User: How does this starting design, a 73-residue minibinder, sit on its target, a hydrogenase maturation factor from Sulfolobaceae?

Target: MCISFPAKVVSVQEFIVFVDYGNNVIEPVISNVDDLKPGDYVVVSYGMIMEKITEEEYNEMVRYSQELAQVLNHE

Starting design: HGPSVRDVIQISEDLLRDNPDLPRMIRDLLRIVIQASEKLAEQPPSEEIRIIKRDVLRHVLVFIRDVRAYIAQ

Co-folded model of the target and the binder:
């Protein structure tokens, strides 16, 4: 139902936050999470920041997503 | 004419009111939609804001569709 994507905050303009999902494409998302700053790690669903996460959590989510993609692409 | 940011706010408020037993994650997302959409609706018009509104509405309409599907099951 709800799919979440890890992202890194690039810049913050009030409630509009620009993030990088690890592909160097910077996309705008919306947030009501306070005190975000460039370099923070977040979880995004439906173009909305859900929460701030640690670098370790970000790295784990990215690794898991890459492993899952390899499994799904393997026939 | 598709739904506006104001329409999305109203739909999200109605979903929260009419479905108090929704999972916490879904309720939290509906609140984010409302709060961010209210802030976005208050912005002075500009080409940048118009593009952001369009992008937000696209994601939010998918979210609302998925919430309605969850309720209907």
């Amino acid at each position: 139902m709800c799919i979440s994507f890890p992202a890194k905050v690039v810049s913050v303009q009030e409630f509009i936050v620009f993030v990088d999902y690890g592909n160097n494409v910077i996309e705008p998302v919306i947030s009501n999470v306070d005190d975000l700053k460039p370099g923070d790690y977040v979880v995004v669903s439906y173009g909305m920041i859900m929460e701030k996460i640690t670098e370790e959590e970000y790295n784990e989510m990215v690794r898991y997503s890459q492993e899952l993609a390899q499994v799904l692409n393997h026939e | 004419h598709g739904p506006s940011v104001r329409d999305v706010i109203q739909i999200s408020e109605d979903l929260l009111r009419d479905n108090p037993d929704l999972p916490r994650m879904i309720r939290d997302l509906l609140r984010i939609v409302i709060q961010a959409s209210e802030k976005l609706a208050e912005q002075p018009p500009s080409e940048e804001i118009r593009i952001i509104k369009r992008d937000v509405l696209r994601h939010v309409l998918v979210f609302i569709r998925d919430v309605r599907a969850y309720i209907a099951q």

Reply: All structures and outcomes here are computed predictions, not experimental measurements. The binder lays two helices across the target's strands and loops. On helix 2, Leu29, Ile32 and Val33 gather around target Met48, Ala36 rests on target Ile30, and Lys39 and Leu40 touch target Phe15. On helix 3, Ile52 meets target Ile16, while His59, Val62, Phe63 and Asp66 surround target Tyr46.

User: Good or bad for binding: the binder swaps p.Ile32Leu and p.Asp55Val together?

Reply: Good, with a large predicted gain, so this variant becomes the parent sequence, the base for further swaps. Leu32 keeps isoleucine's contacts with target Asn32 and Met48 and adds Ile30 and Ser31. Asp55 only grazes target Pro28, whereas Val55 settles against it, and binder Leu40 gains target Ile16. Leucine's shape may fit better, and a small nonpolar group plausibly suits a proline ring better than a charge does, but neither swap can take the credit alone.

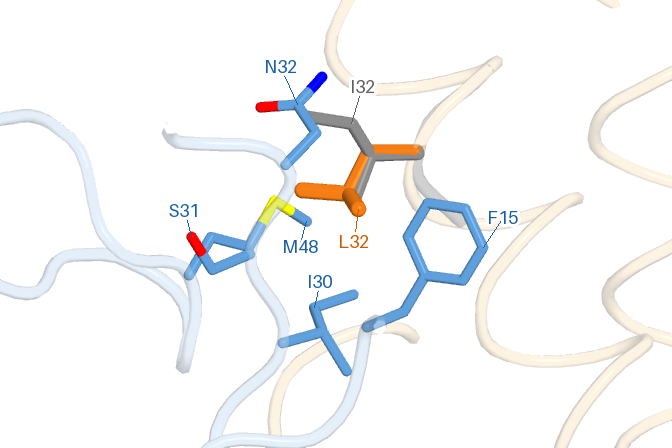
Swap p.Ile32Leu, with the old side chain in gray overlaid on the new pose, the new one in orange, and target residues including Ile30, Asn32 and Met48 in blue. The close-ups each come from a single predicted structure, whose polar contacts are dashed; the text counts only contacts that most of the models share.

User: Do p.His59Tyr and p.Val60Phe leave binding intact?

Reply: Yes, predicted binding is essentially untouched, and the parent sequence stays. Tyr59 keeps histidine's contacts with target Tyr46 and Gly47 and adds a hydrogen bond to Glu27. Phe60 leans on target Met48, which valine only brushes, but binder Leu29 loses that same methionine. Gains and losses may cancel.

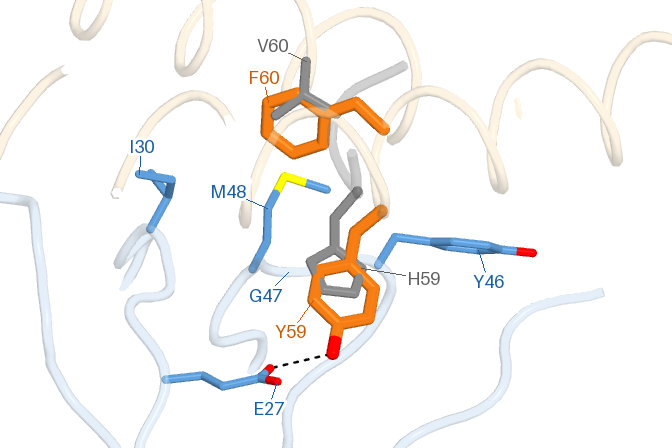
Swaps p.His59Tyr and p.Val60Phe near target Glu27, Tyr46 and Met48.

User: Does p.Phe63Leu tend to improve or spoil binding?

Reply: It tends to spoil it in the predictions, and is dropped. Phe63 spans target Tyr46 and Met48, while leucine reaches only Tyr46. The broad ring seems to bridge them in a way that new contacts elsewhere do not replace.

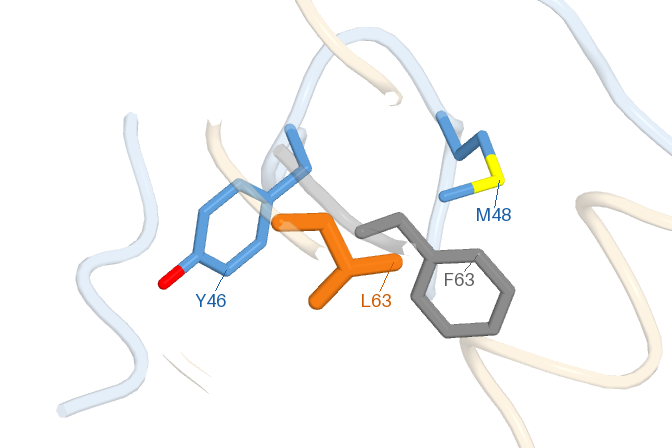
Swap p.Phe63Leu beside target Tyr46 and Met48.

User: Is p.Ile51Tyr good or bad for binding?

Reply: Good, by prediction, and it joins the parent sequence. Ile51 has no lasting contact with the target, but Tyr51 lies against target Pro28. The longer side chain probably closes a gap, covering more of the nonpolar proline ring.

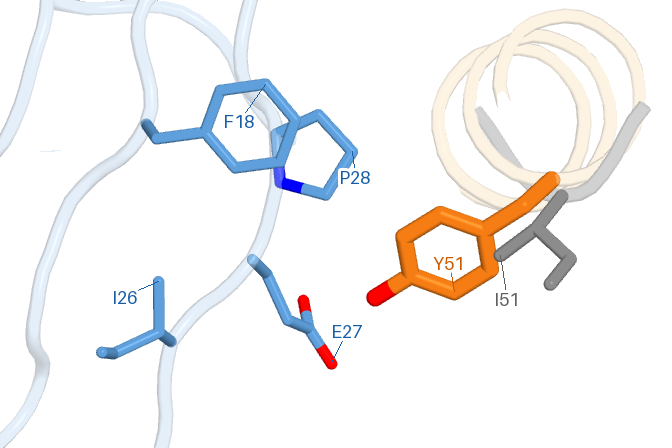
Swap p.Ile51Tyr near target Phe18 and Pro28.

User: Does p.Leu32Phe leave binding intact?

Reply: No, it impairs predicted binding, so leucine stays. Both side chains touch target Ile30, Ser31, Asn32 and Met48, but their neighbours rearrange: binder Lys39 loses its salt bridge to target Glu14, and binder Leu40 trades target Ile16 for Phe15. The bulkier ring may nudge helix 2 out of place.

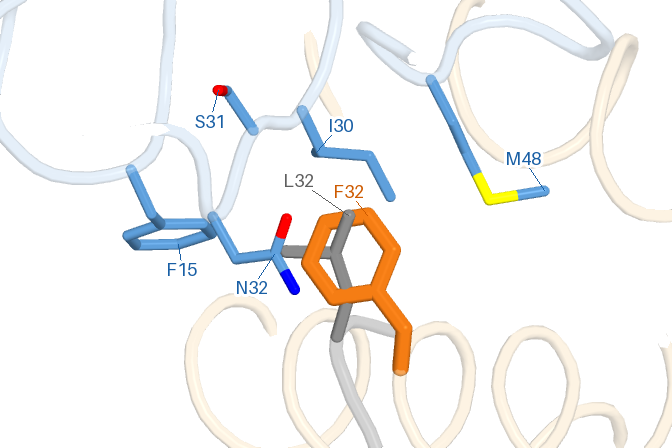
Swap p.Leu32Phe among target Ile30, Ser31, Asn32 and Met48.

User: Do p.Ile52Met and p.Phe63Tyr together improve or spoil binding?

Reply: They are expected to spoil it, and neither is kept. Met52 holds target Phe18 and Pro28 but loses isoleucine's contact with Ile16. Tyr63 meets target Tyr46 and Met48 as phenylalanine does, though its hydroxyl could be costly to bury. Either swap might be responsible.

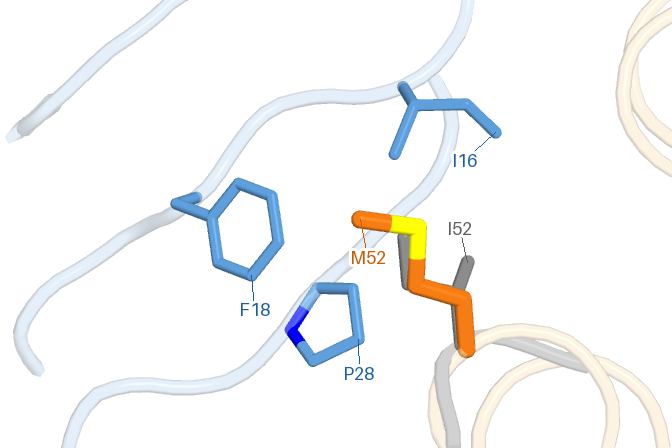
Swap p.Ile52Met with target Ile16, Phe18 and Pro28.

User: Good or bad for binding: p.Leu32Ser?

Reply: Bad, with a large predicted loss. Serine hydrogen-bonds to target Asn32 but gives up leucine's packing across Ile30, Ser31 and Met48. A small polar group apparently cannot make up for leaving that largely nonpolar patch uncovered.

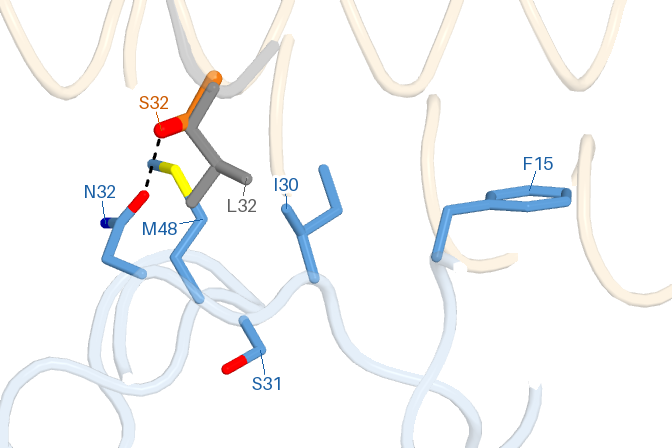
Swap p.Leu32Ser near target Ile30, Asn32 and Met48.

User: Does binding hold up with p.Val55Trp?

Reply: No, modelled binding weakens, and valine stays. Val55 sits on target Pro28; tryptophan does too, while also touching Glu27 and hydrogen-bonding to the Pro28 backbone. These added contacts do not explain the loss, though the large ring may be hard to accommodate.

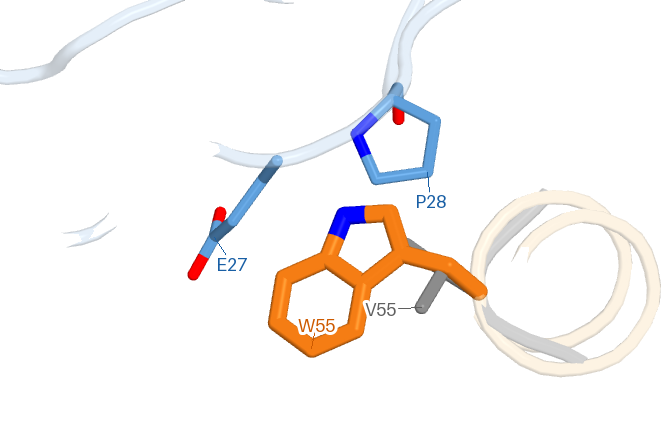
Swap p.Val55Trp beside target Glu27 and Pro28.

User: Would p.Arg58Lys with p.Phe63Gly tend to improve or spoil binding?

Reply: The pair tends to spoil predicted binding and is set aside. Arg58's salt bridge to target Glu27 dwindles to a glancing contact with lysine. Gly63, lacking a side chain, loses target Met48 and scarcely reaches Tyr46, and binder Leu29 slips off target Met48 and Met50. Glycine may also loosen the helix, but the swaps' effects cannot be separated.

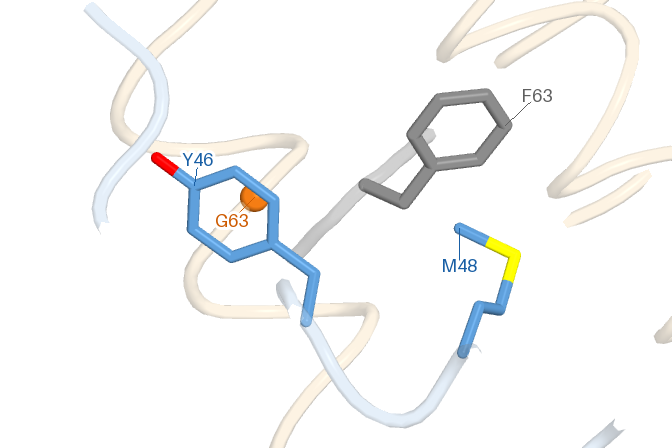
Swap p.Phe63Gly with target Tyr46 and Met48.

User: Is p.Val33Phe good or bad for binding?

Reply: Bad, by a wide predicted margin. Val33 touches target Met48, and phenylalanine adds Tyr46, but neighbouring binder Leu32 loses target Ile30 and Ser31. The ring probably acts as a wedge in a space sized for valine.

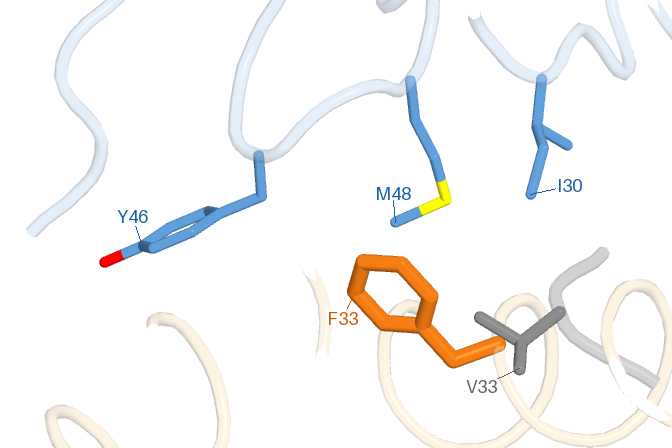
Swap p.Val33Phe near target Ile30, Tyr46 and Met48.

User: Does p.Lys39Tyr leave binding intact?

Reply: Yes, and it improves predicted binding, so the parent sequence takes it. Lys39 lies against target Glu14 and forms a salt bridge with it. Tyr39 gives up the charge pairing but spreads over target Glu14, Phe15 and Ile16 and hydrogen-bonds to Gln13, while binder Ala36 gains target Phe15. A ring with a polar tip seems well matched to this mixed surface.

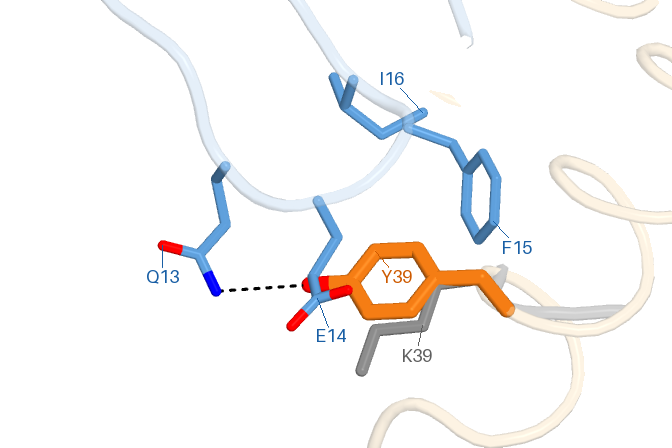
Swap p.Lys39Tyr alongside target Gln13, Glu14, Phe15 and Ile16.

User: Does p.His59Asn improve or spoil binding?

Reply: It seems to do neither in the predictions, so histidine stays. Both residues contact target Tyr46 and Gly47, which suggests that this spot does not require a ring.

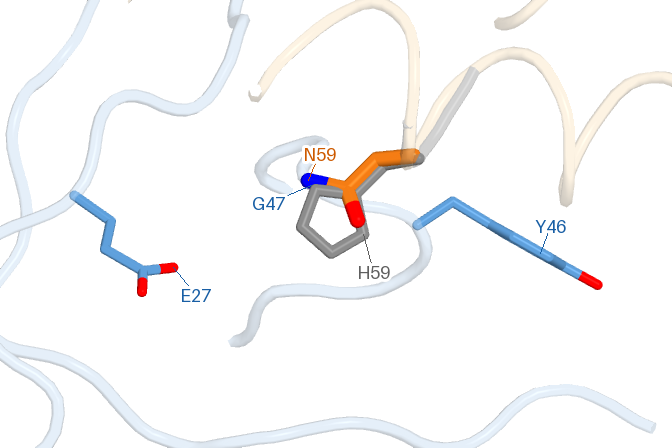
Swap p.His59Asn near target Glu27, Tyr46 and Gly47.

User: Good or bad for binding: p.Tyr51Met?

Reply: Neither good nor bad, as modelled, and tyrosine is retained. Methionine preserves the contact with target Pro28 and adds Phe18. Reaching the proline appears to matter more than being aromatic.

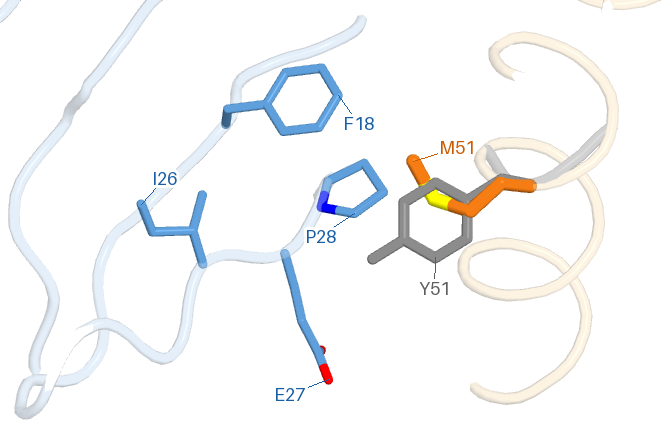
Swap p.Tyr51Met beside target Phe18 and Pro28.

User: Is binding left intact by p.Ala36Ile?

Reply: No, predicted binding falls sharply. Ala36 fits against target Phe15 and Ile30. Isoleucine also reaches target Ile16, but binder Tyr39 and Leu40 both lose their hold on that residue. The helix likely passes so close here that a branched side chain props it away.

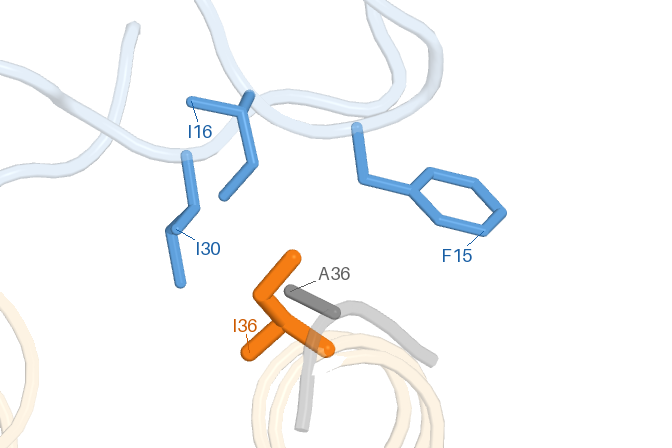
Swap p.Ala36Ile among target Phe15, Ile16 and Ile30.

User: Does p.Val62Met tend to help or harm binding?

Reply: It is predicted to do neither, and is not adopted. Methionine rests on target Tyr46 just as valine does, and its extra length finds no new partner.

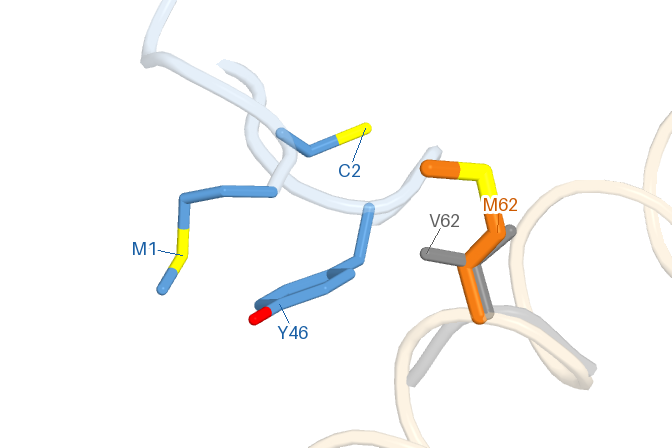
Swap p.Val62Met with target Met1, Cys2 and Tyr46.

User: And p.Val62Ala, good or bad?

Reply: Neither, with computed binding about level, so valine remains. Alanine all but loses valine's contact with target Tyr46, which implies that this contact contributes little.

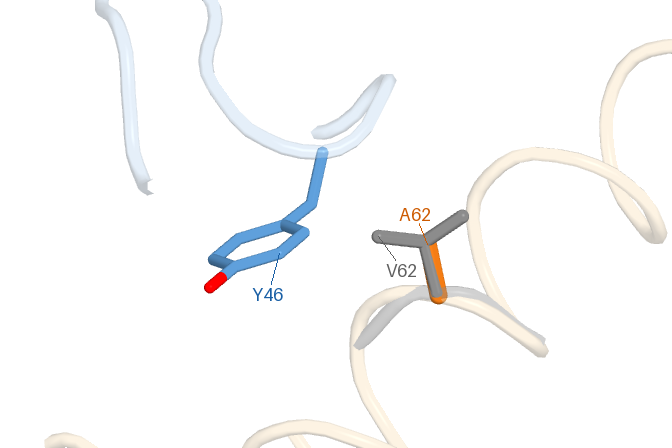
Swap p.Val62Ala next to target Tyr46.

User: Does p.Leu29Pro leave binding intact?

Reply: Yes, it is essentially untouched in the predictions, and the parent sequence is unchanged. Proline keeps leucine's contact with target Met48 but loses Met50. Proline usually strains a helix, and the contacts do not explain why it is tolerated here.

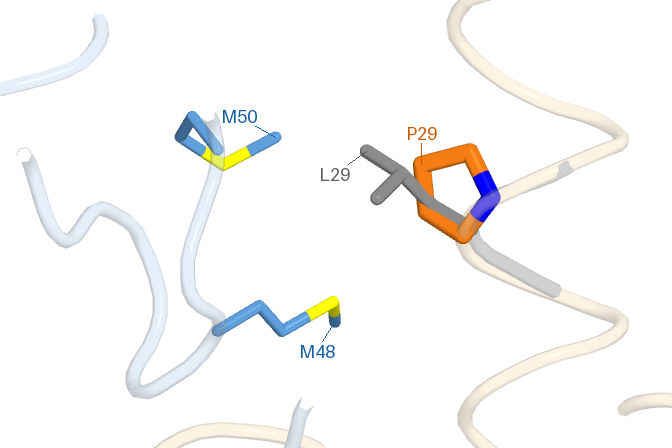
Swap p.Leu29Pro near target Met48 and Met50.

User: Do p.Val62Arg and p.Phe63Val together improve or spoil binding?

Reply: They are predicted to spoil it badly. Arg62 still touches target Tyr46, as does Val63, but the phenylalanine's link to target Met48 is gone. Binder Val33 also loses that methionine, and binder Leu29 and Ala36 lose target Met50 and Phe15, respectively. The earlier single swaps make position 63 the likelier cause, though arginine may contribute.

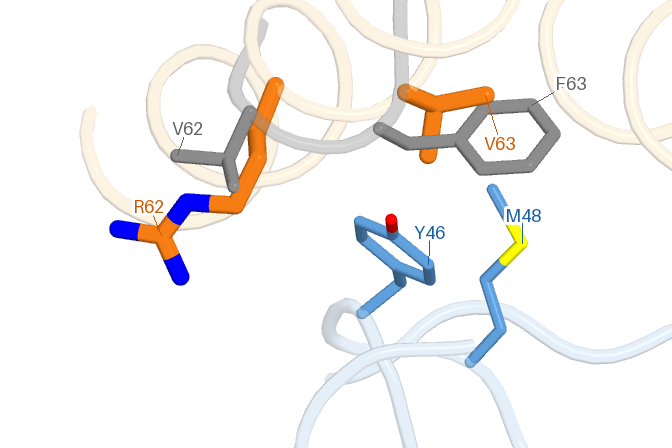
Swaps p.Phe63Val and p.Val62Arg beside target Tyr46 and Met48.

User: Good or bad for binding: p.Leu32Arg?

Reply: Bad, with a steep drop in expected binding, so leucine stays. Arginine touches and hydrogen-bonds to target Asn32 but abandons Ile30, Ser31 and Met48, and binder Ala36 loses target Phe15. As with serine, a polar contact seems a poor exchange for leucine's nonpolar fit.

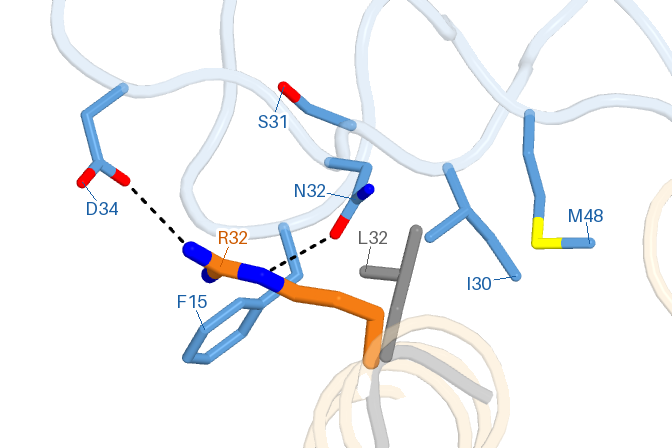
Swap p.Leu32Arg near target Ile30, Asn32, Asp34 and Met48.

User: Which variant is best overall, and what does this target want from a binder?

Reply: The best carries p.Ile32Leu, p.Lys39Tyr, p.Ile51Tyr and p.Asp55Val. It is predicted to bind far better than the starting design, with a confidently modelled interface.

Final design: HGPSVRDVIQISEDLLRDNPDLPRMIRDLLRLVIQASEYLAEQPPSEEIRYIKRVVLRHVLVFIRDVRAYIAQ

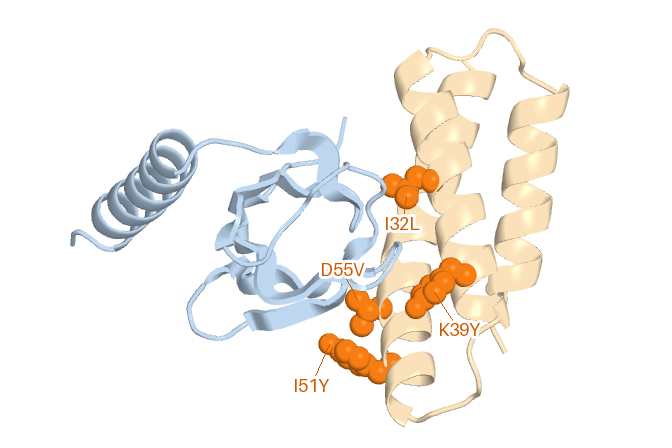
The whole final complex, with the target in pale blue, the binder in pale orange and the side chains that differ from the start as orange spheres.

The predictions favor a closely fitted nonpolar core over target Ile30, Tyr46 and Met48. On the binder, that means leucine at 32, a compact valine at 33, a small alanine at 36, and phenylalanine at 63 to bridge the target's tyrosine and methionine.

Around that core, they favor tyrosine at binder position 39, along target Gln13 to Ile16. Near target Pro28, they favor a long side chain such as tyrosine or methionine at binder position 51 and a modest one such as valine at 55. Binder Ile52 and Arg58 are reasonable to keep, though the evidence comes only from paired swaps. Binder positions 29, 59 and 62 tolerate the single swaps tried.

The predictions argue against extra bulk at binder positions 32, 33, 36 and 55, polar or charged residues at 32, and a smaller side chain at 63. An added contact is no guarantee of better predicted binding, especially when neighbouring residues lose theirs.